Client: A phenylalanine on a target helix, with a tyrosine and a lysine nearby, marks this site on a bacterial GIY-YIG domain-containing protein.

The target is: MSGFVYIMTNKLNSVLYTGSTSDIVARVKQHKEKYFPNSFTAKYNINKLVYLEFFETREEAYIREHQIKRRNRIHKIKLIELKNPMYRDLINEILQDGFDKFT

The starting 65-residue minibinder is: QEEFDFSKEENRELAEDYYFLIFDIAGKERAEEIKKKLLEAAKVLPSDKFKDLMFSVVDKLLAEQ

Structure prediction before any mutation:
Amino acid sequence: MSGFVYIMTNKLNSVLYTGSTSDIVARVKQHKEKYFPNSFTAKYNINKLVYLEFFETREEAYIREHQIKRRNRIHKIKLIELKNPMYRDLINEILQDGFDKFT
Amino acid sequence: QEEFDFSKEENRELAEDYYFLIFDIAGKERAEEIKKKLLEAAKVLPSDKFKDLMFSVVDKLLAEQ
Repeated sequence: MSGFVYIMTNKLNSVLYTGSTSDIVARVKQHKEKYFPNSFTAKYNINKLVYLEFFETREEAYIREHQIKRRNRIHKIKLIELKNPMYRDLINEILQDGFDKFT
Repeated sequence: QEEFDFSKEENRELAEDYYFLIFDIAGKERAEEIKKKLLEAAKVLPSDKFKDLMFSVVDKLLAEQ
């Protein structure tokens, strides 16, 4: 089963949430629809996908997720800005073009 | 009045999410100090109160920025 590592943020780019999933489209949809309405991410509107990385296995994505989580905020910002300096929501690109360019 | 059970995967994932949010906002040293205090509070608080505490810690840190 493949996996994805992602970083999501709020409108002002002030809160960074790192996660991993086997299904990025479903996971982003859960955040945008506030599937867990009392969660921190729902209350702070952390629903903009700003970083994505593809892995052949879910296990690799899990390991990478924790590598990123343990880095300072500055390193997370550098990861995002290398390919997405404008902090655009990447979900529309994934829905239109797939996730080949993130492999 | 159930305690927050760290043996449950769902609860560990939730606590980990809050820890890394705190880490991202406050930096490593402050996050470790806060983690130590949260773990002590988890021993005496019901699960729902402990969840509320973790939320309020992140909320307070964001207000300080």

Consultant: That is the target's Phe40, which binder helices 1 and 3 both touch. Helix 1 also meets a basic patch formed by target Lys69, Arg70, Arg71, Arg73 and Lys76. All structures and binding effects here are predictions, so experiments might disagree.

Client: Is binding gained or reduced with D17A, F20Y and F23R?

Consultant: Greatly reduced, by prediction, with no reliable pose. Alanine cannot keep binder Asp17's hydrogen bond to target Tyr17 or its salt bridge to Lys69. F23R also brings positive charge toward target Arg70 and Arg71, which may repel it.

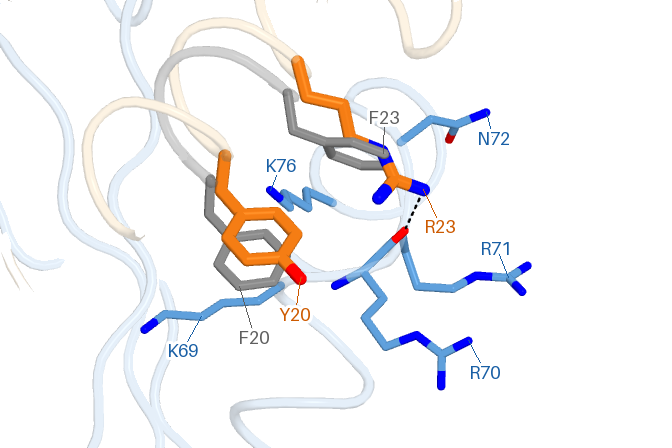
F23R and F20Y near target Lys69, Arg70 and Arg71, with old side chains gray, new ones orange and target residues blue. These views use one predicted model apiece and draw its polar contacts as dashes; the description keeps to bonds found in a majority of the models.

Client: Could E3K cost the binder some of its grip?

Consultant: No, the modelled grip tightens greatly, making this variant the incumbent, the best so far and the base for further substitutions. Neither residue at this loop position steadily touches the target, so direct contacts don't explain the gain. Elsewhere, binder Leu14 now reaches target Phe40.

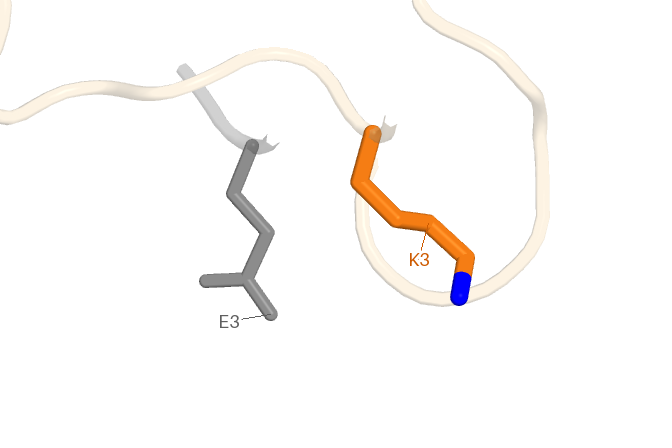
E3K, with no target residue close enough to draw.

Client: Does the D17S and M54L variant bind more tightly than the incumbent?

Consultant: No, predicted binding is far weaker, and no dependable pose emerges. Binder Asp17 hydrogen-bonds to target Tyr17 in the incumbent, and binder Met54 rests against target Phe40. Disturbing either could be responsible.

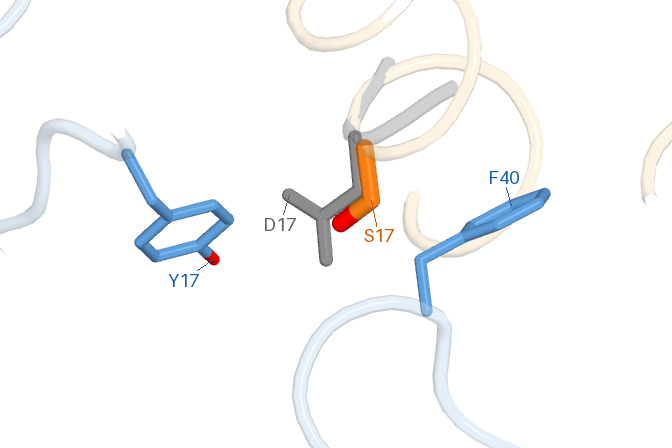
D17S laid onto the incumbent's pose, near target Tyr17 and Phe40.

Client: How's binding affected by E16Y and D24L?

Consultant: Very negatively in the prediction, which leaves the pose uncertain. The incumbent pairs Glu16 with target Lys69, and Asp24 with target Arg73 and Lys76. Removing both acids probably spoils the match to this basic surface.

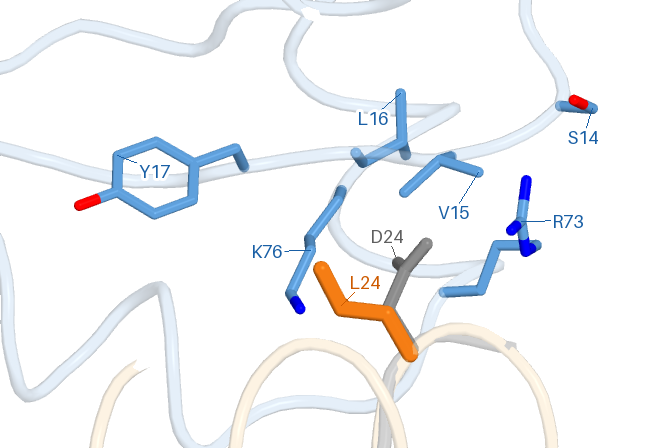
D24L laid onto the incumbent's pose, near target Leu16, Arg73 and Lys76.

Client: Do D24E and F55E bring a gain or a reduction?

Consultant: A large predicted reduction. Binder Glu24 keeps the salt bridge to target Arg73 but loses Lys76 and the hydrogen bond to Leu16's backbone, suggesting that length matters alongside charge. Binder Glu55 exchanges broad aromatic packing for a salt bridge to target Lys43. Their effects aren't separated here.

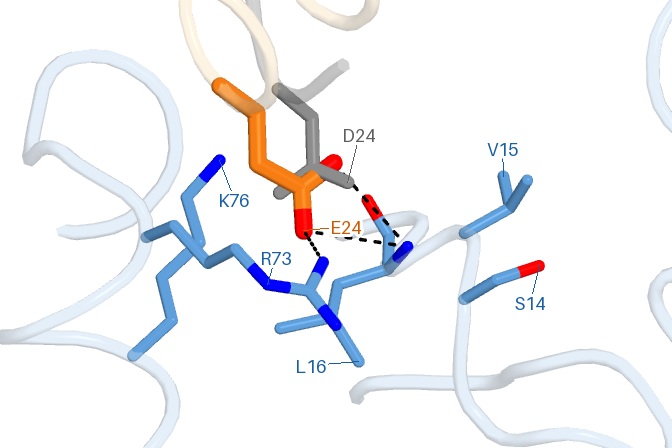
D24E near target Leu16, Arg73 and Lys76.

Client: Could Y18R and L21K loosen the grip?

Consultant: Yes, the computed grip loosens sharply. Both original side chains lie against target Phe40. Their charged replacements, probably poor partners for that ring, sit by target Tyr62 in a different pose.

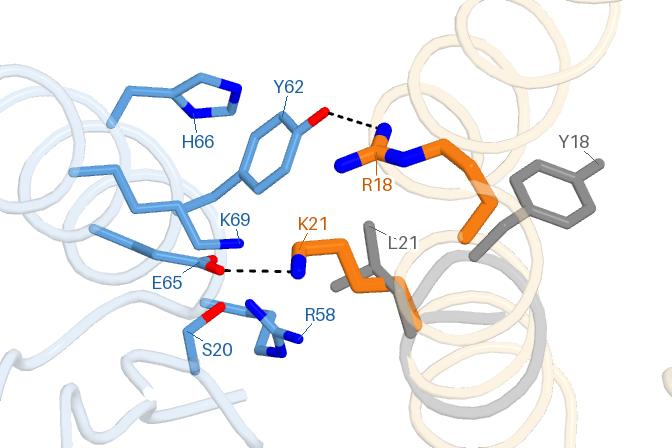
L21K and Y18R near target Tyr62, Glu65 and Lys69, with the old binder laid onto the new pose.

Client: With L21A and I25L, is binding tighter than the incumbent's?

Consultant: Yes, it is predicted to be tighter, and both carry forward. Binder Ala21 still touches target Phe40, though no longer Val15, while binder Leu25 grazes target Ser14 and Arg73. Binder Asp17 also reaches Phe40, so alanine may let the helix settle closer, but neither substitution earns the credit alone.

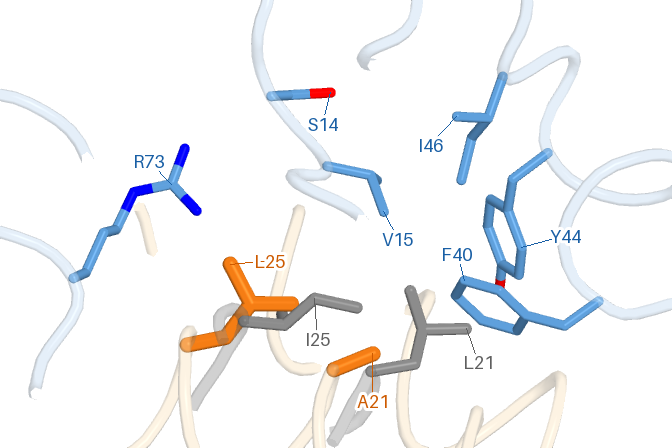
L21A and I25L near target Ser14, Val15, Phe40 and Arg73.

Client: What do F20E and D59T do to binding?

Consultant: They weaken it in the model. Binder Glu20 gains a salt bridge to target Lys76, and binder Thr59 still hydrogen-bonds to target Tyr44. However, binder Asp24 loses its bridge to target Arg73, so the new pairing may come at an existing one's expense.

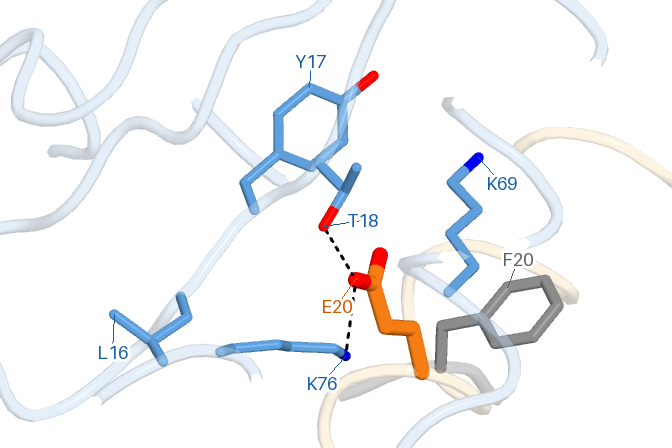
F20E near target Thr18, Lys69 and Lys76.

Client: Is binding gained or reduced with F23Y?

Consultant: Reduced, the prediction says. Binder Phe23 lies against target Arg70 and Arg71, whereas tyrosine hydrogen-bonds to Arg70's backbone instead. That bond apparently doesn't repay the lost packing along the arginines.

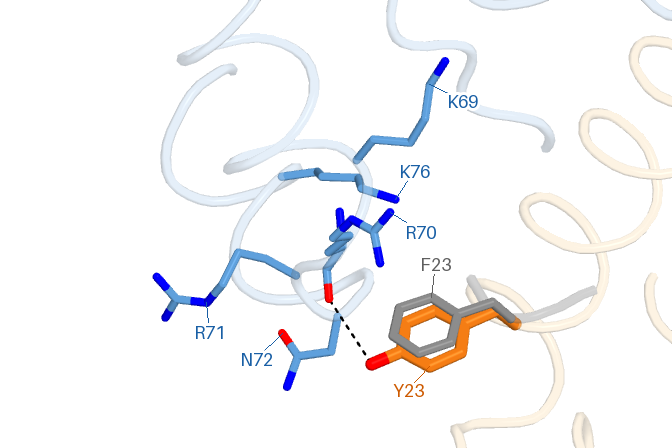
F23Y near target Arg70 and Arg71.

Client: Might F23R with L62I cost some grip?

Consultant: Yes, the predicted grip loosens. Binder Arg23 bonds to target Arg70's backbone, but puts like charges together and gives up Arg71. Binder Ile62 keeps target Val15 and Tyr44 while losing Ser14. Either substitution could contribute.

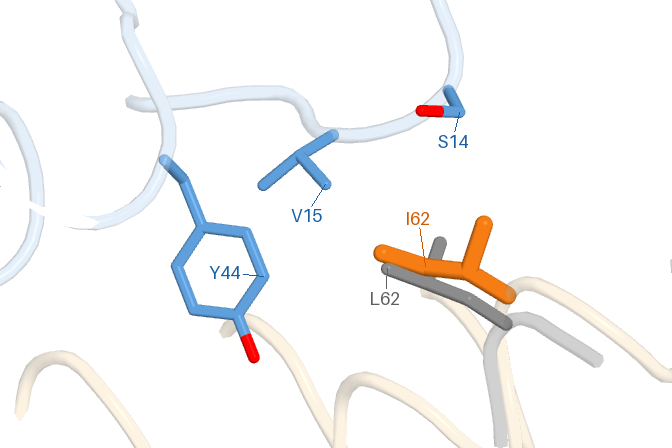
L62I near target Ser14, Val15 and Tyr44.

Client: Does the D17E, Y18A and D24H variant hold more tightly than the incumbent?

Consultant: No, computed binding is much weaker, without a trustworthy pose. Y18A removes a ring that touches target Phe40, D17E lengthens the partner of target Tyr17, and D24H removes the acid facing target Arg73 and Lys76. Each is a plausible cause.

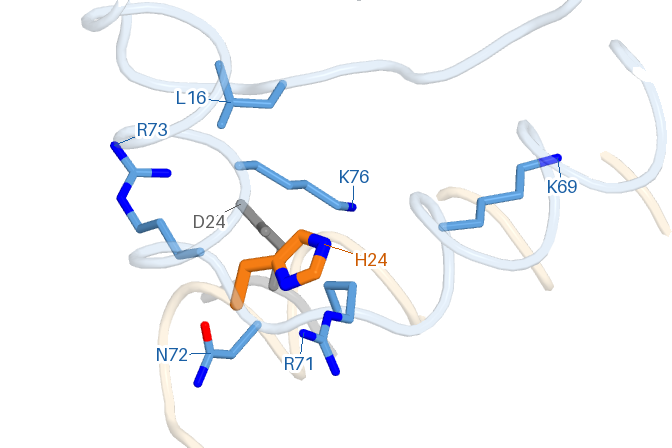
D24H near target Arg73 and Lys76.

Client: How's binding affected by A21Y?

Consultant: It is expected to fall steeply, and the binder can't be placed with confidence. Its Ala21 sits against target Phe40, in a space that accepts leucine but is probably too tight for tyrosine.

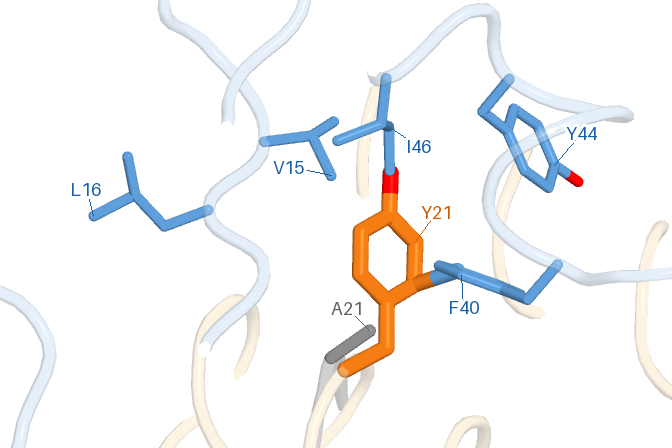
A21Y near target Val15, Phe40 and Tyr44.

Client: Does L14T raise or reduce binding?

Consultant: It reduces predicted binding. Binder Leu14 leans on target Ser39 and Phe40, while threonine makes no lasting contact, presumably being too short and polar to cover that patch.

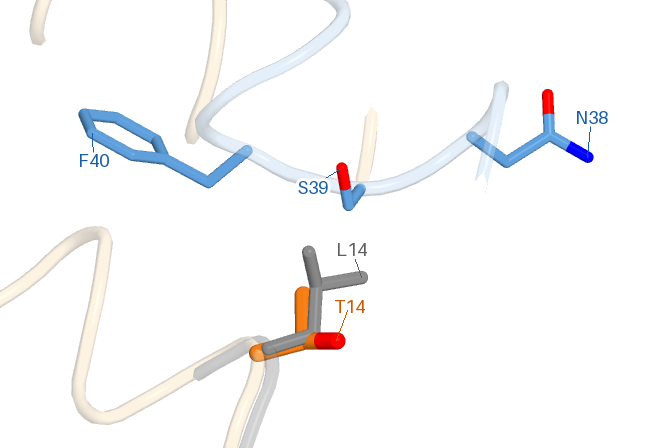
L14T near target Asn38, Ser39 and Phe40.

Client: Could F20Y, R30K and F55E cost the binder some grip?

Consultant: No, the modelled grip tightens, and this becomes the incumbent. Binder Tyr20 keeps the packing against target Lys69, and binder position 30 still has no steady contact. Binder Glu55 stops packing against target Tyr44 but keeps its backbone hydrogen bond there and adds a salt bridge to Lys43. That pairing may help, though it isn't isolated and also appears in the much weaker D24E variant.

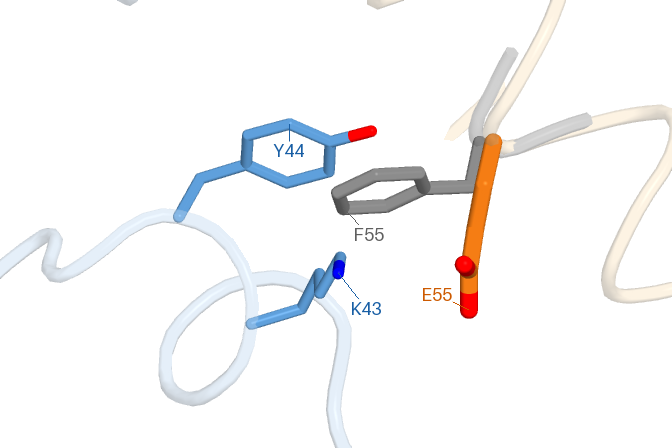
F55E near target Lys43 and Tyr44.

Client: Do L14M, F23Q and E55W give tighter binding than the incumbent?

Consultant: No, far weaker by prediction. Binder Met14 only brushes target Asn38, leaving Phe40. Binder Gln23 trades the arginine packing for a bond to target Lys69's backbone, and binder Trp55 packs against target Tyr44 but forfeits the Lys43 bridge. These losses may add up.

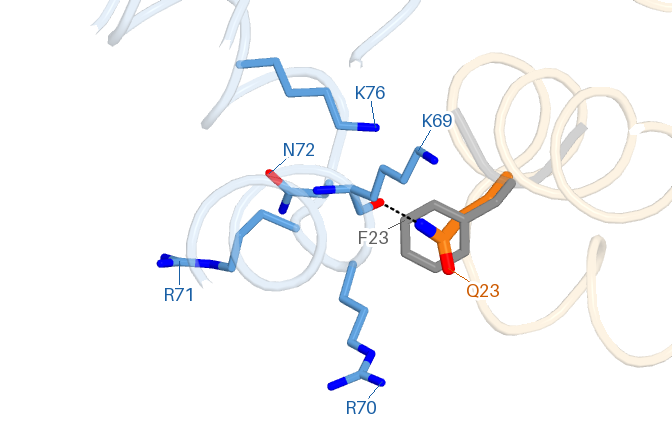
F23Q near target Lys69, Arg70 and Arg71.

Client: How does binding respond to A21L and D59F?

Consultant: Very negatively, as computed. Binder Leu21 regains target Val15, but binder Phe59 loses the hydrogen bond to target Tyr44 and finds no stable partner. Binder Asp24's bridge to target Arg73 also goes, so lost polar contacts may outweigh the added packing.

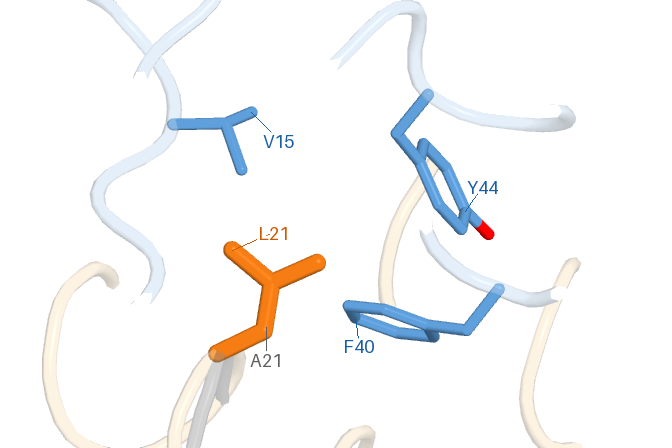
A21L near target Val15, Phe40 and Tyr44.

Client: Is binding gained or reduced with K30R, K36A and E55F?

Consultant: Reduced, in the model. Binder Phe55 recovers packing against target Tyr44 but cannot form the Lys43 salt bridge. That fits a preference for glutamate here, although the helix 2 substitutions, which make no steady contact, could act indirectly.

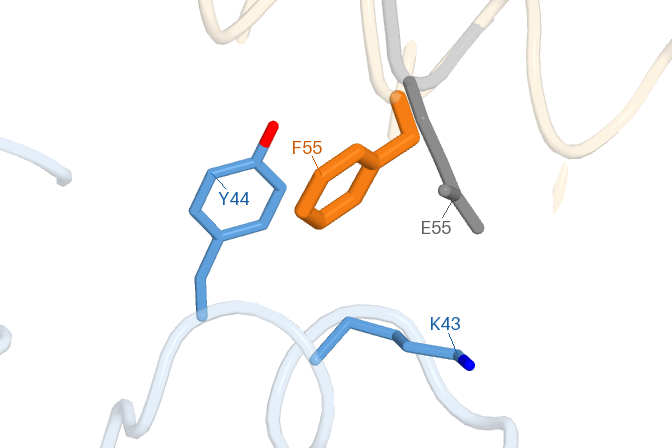
E55F near target Lys43 and Tyr44.

Client: Which variant ranks highest overall?

Consultant: The one carrying E3K, F20Y, L21A, I25L, R30K and F55E. Its interface is confidently modelled, and its predicted binding is far better than the start's.

Its sequence is: QEKFDFSKEENRELAEDYYYAIFDLAGKEKAEEIKKKLLEAAKVLPSDKFKDLMESVVDKLLAEQ

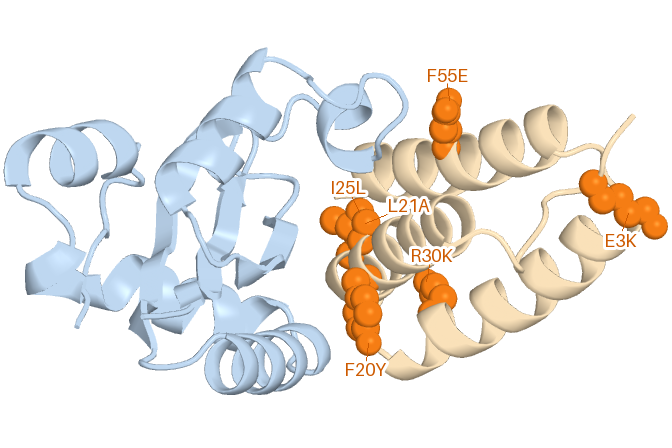
The final complex, with the target pale blue, the binder pale orange and side chains that differ from the start as orange spheres.

Client: So what does this target want from a binder?

Consultant: The predictions favor covering target Phe40 with binder Leu14, Tyr18 and a small nonpolar residue at 21, with binder Asp17 against target Tyr17. At the basic patch, they favor phenylalanine at binder position 23, an aromatic ring at 20, and a short acid at 24 to bridge target Arg73 and Lys76.

On helix 3, they favor Val58, Asp59 and Leu62 around target Tyr44, and probably glutamate at 55 facing target Lys43. Lysine at binder position 3 is favored too, despite lacking steady contact.

They disfavor tyrosine at binder positions 21 and 23, and threonine at 14. Less certainly, since these substitutions come in combinations, they argue against replacing the binder's Asp17, Asp24 or Asp59, and against positive charge at 18, 21 or 23.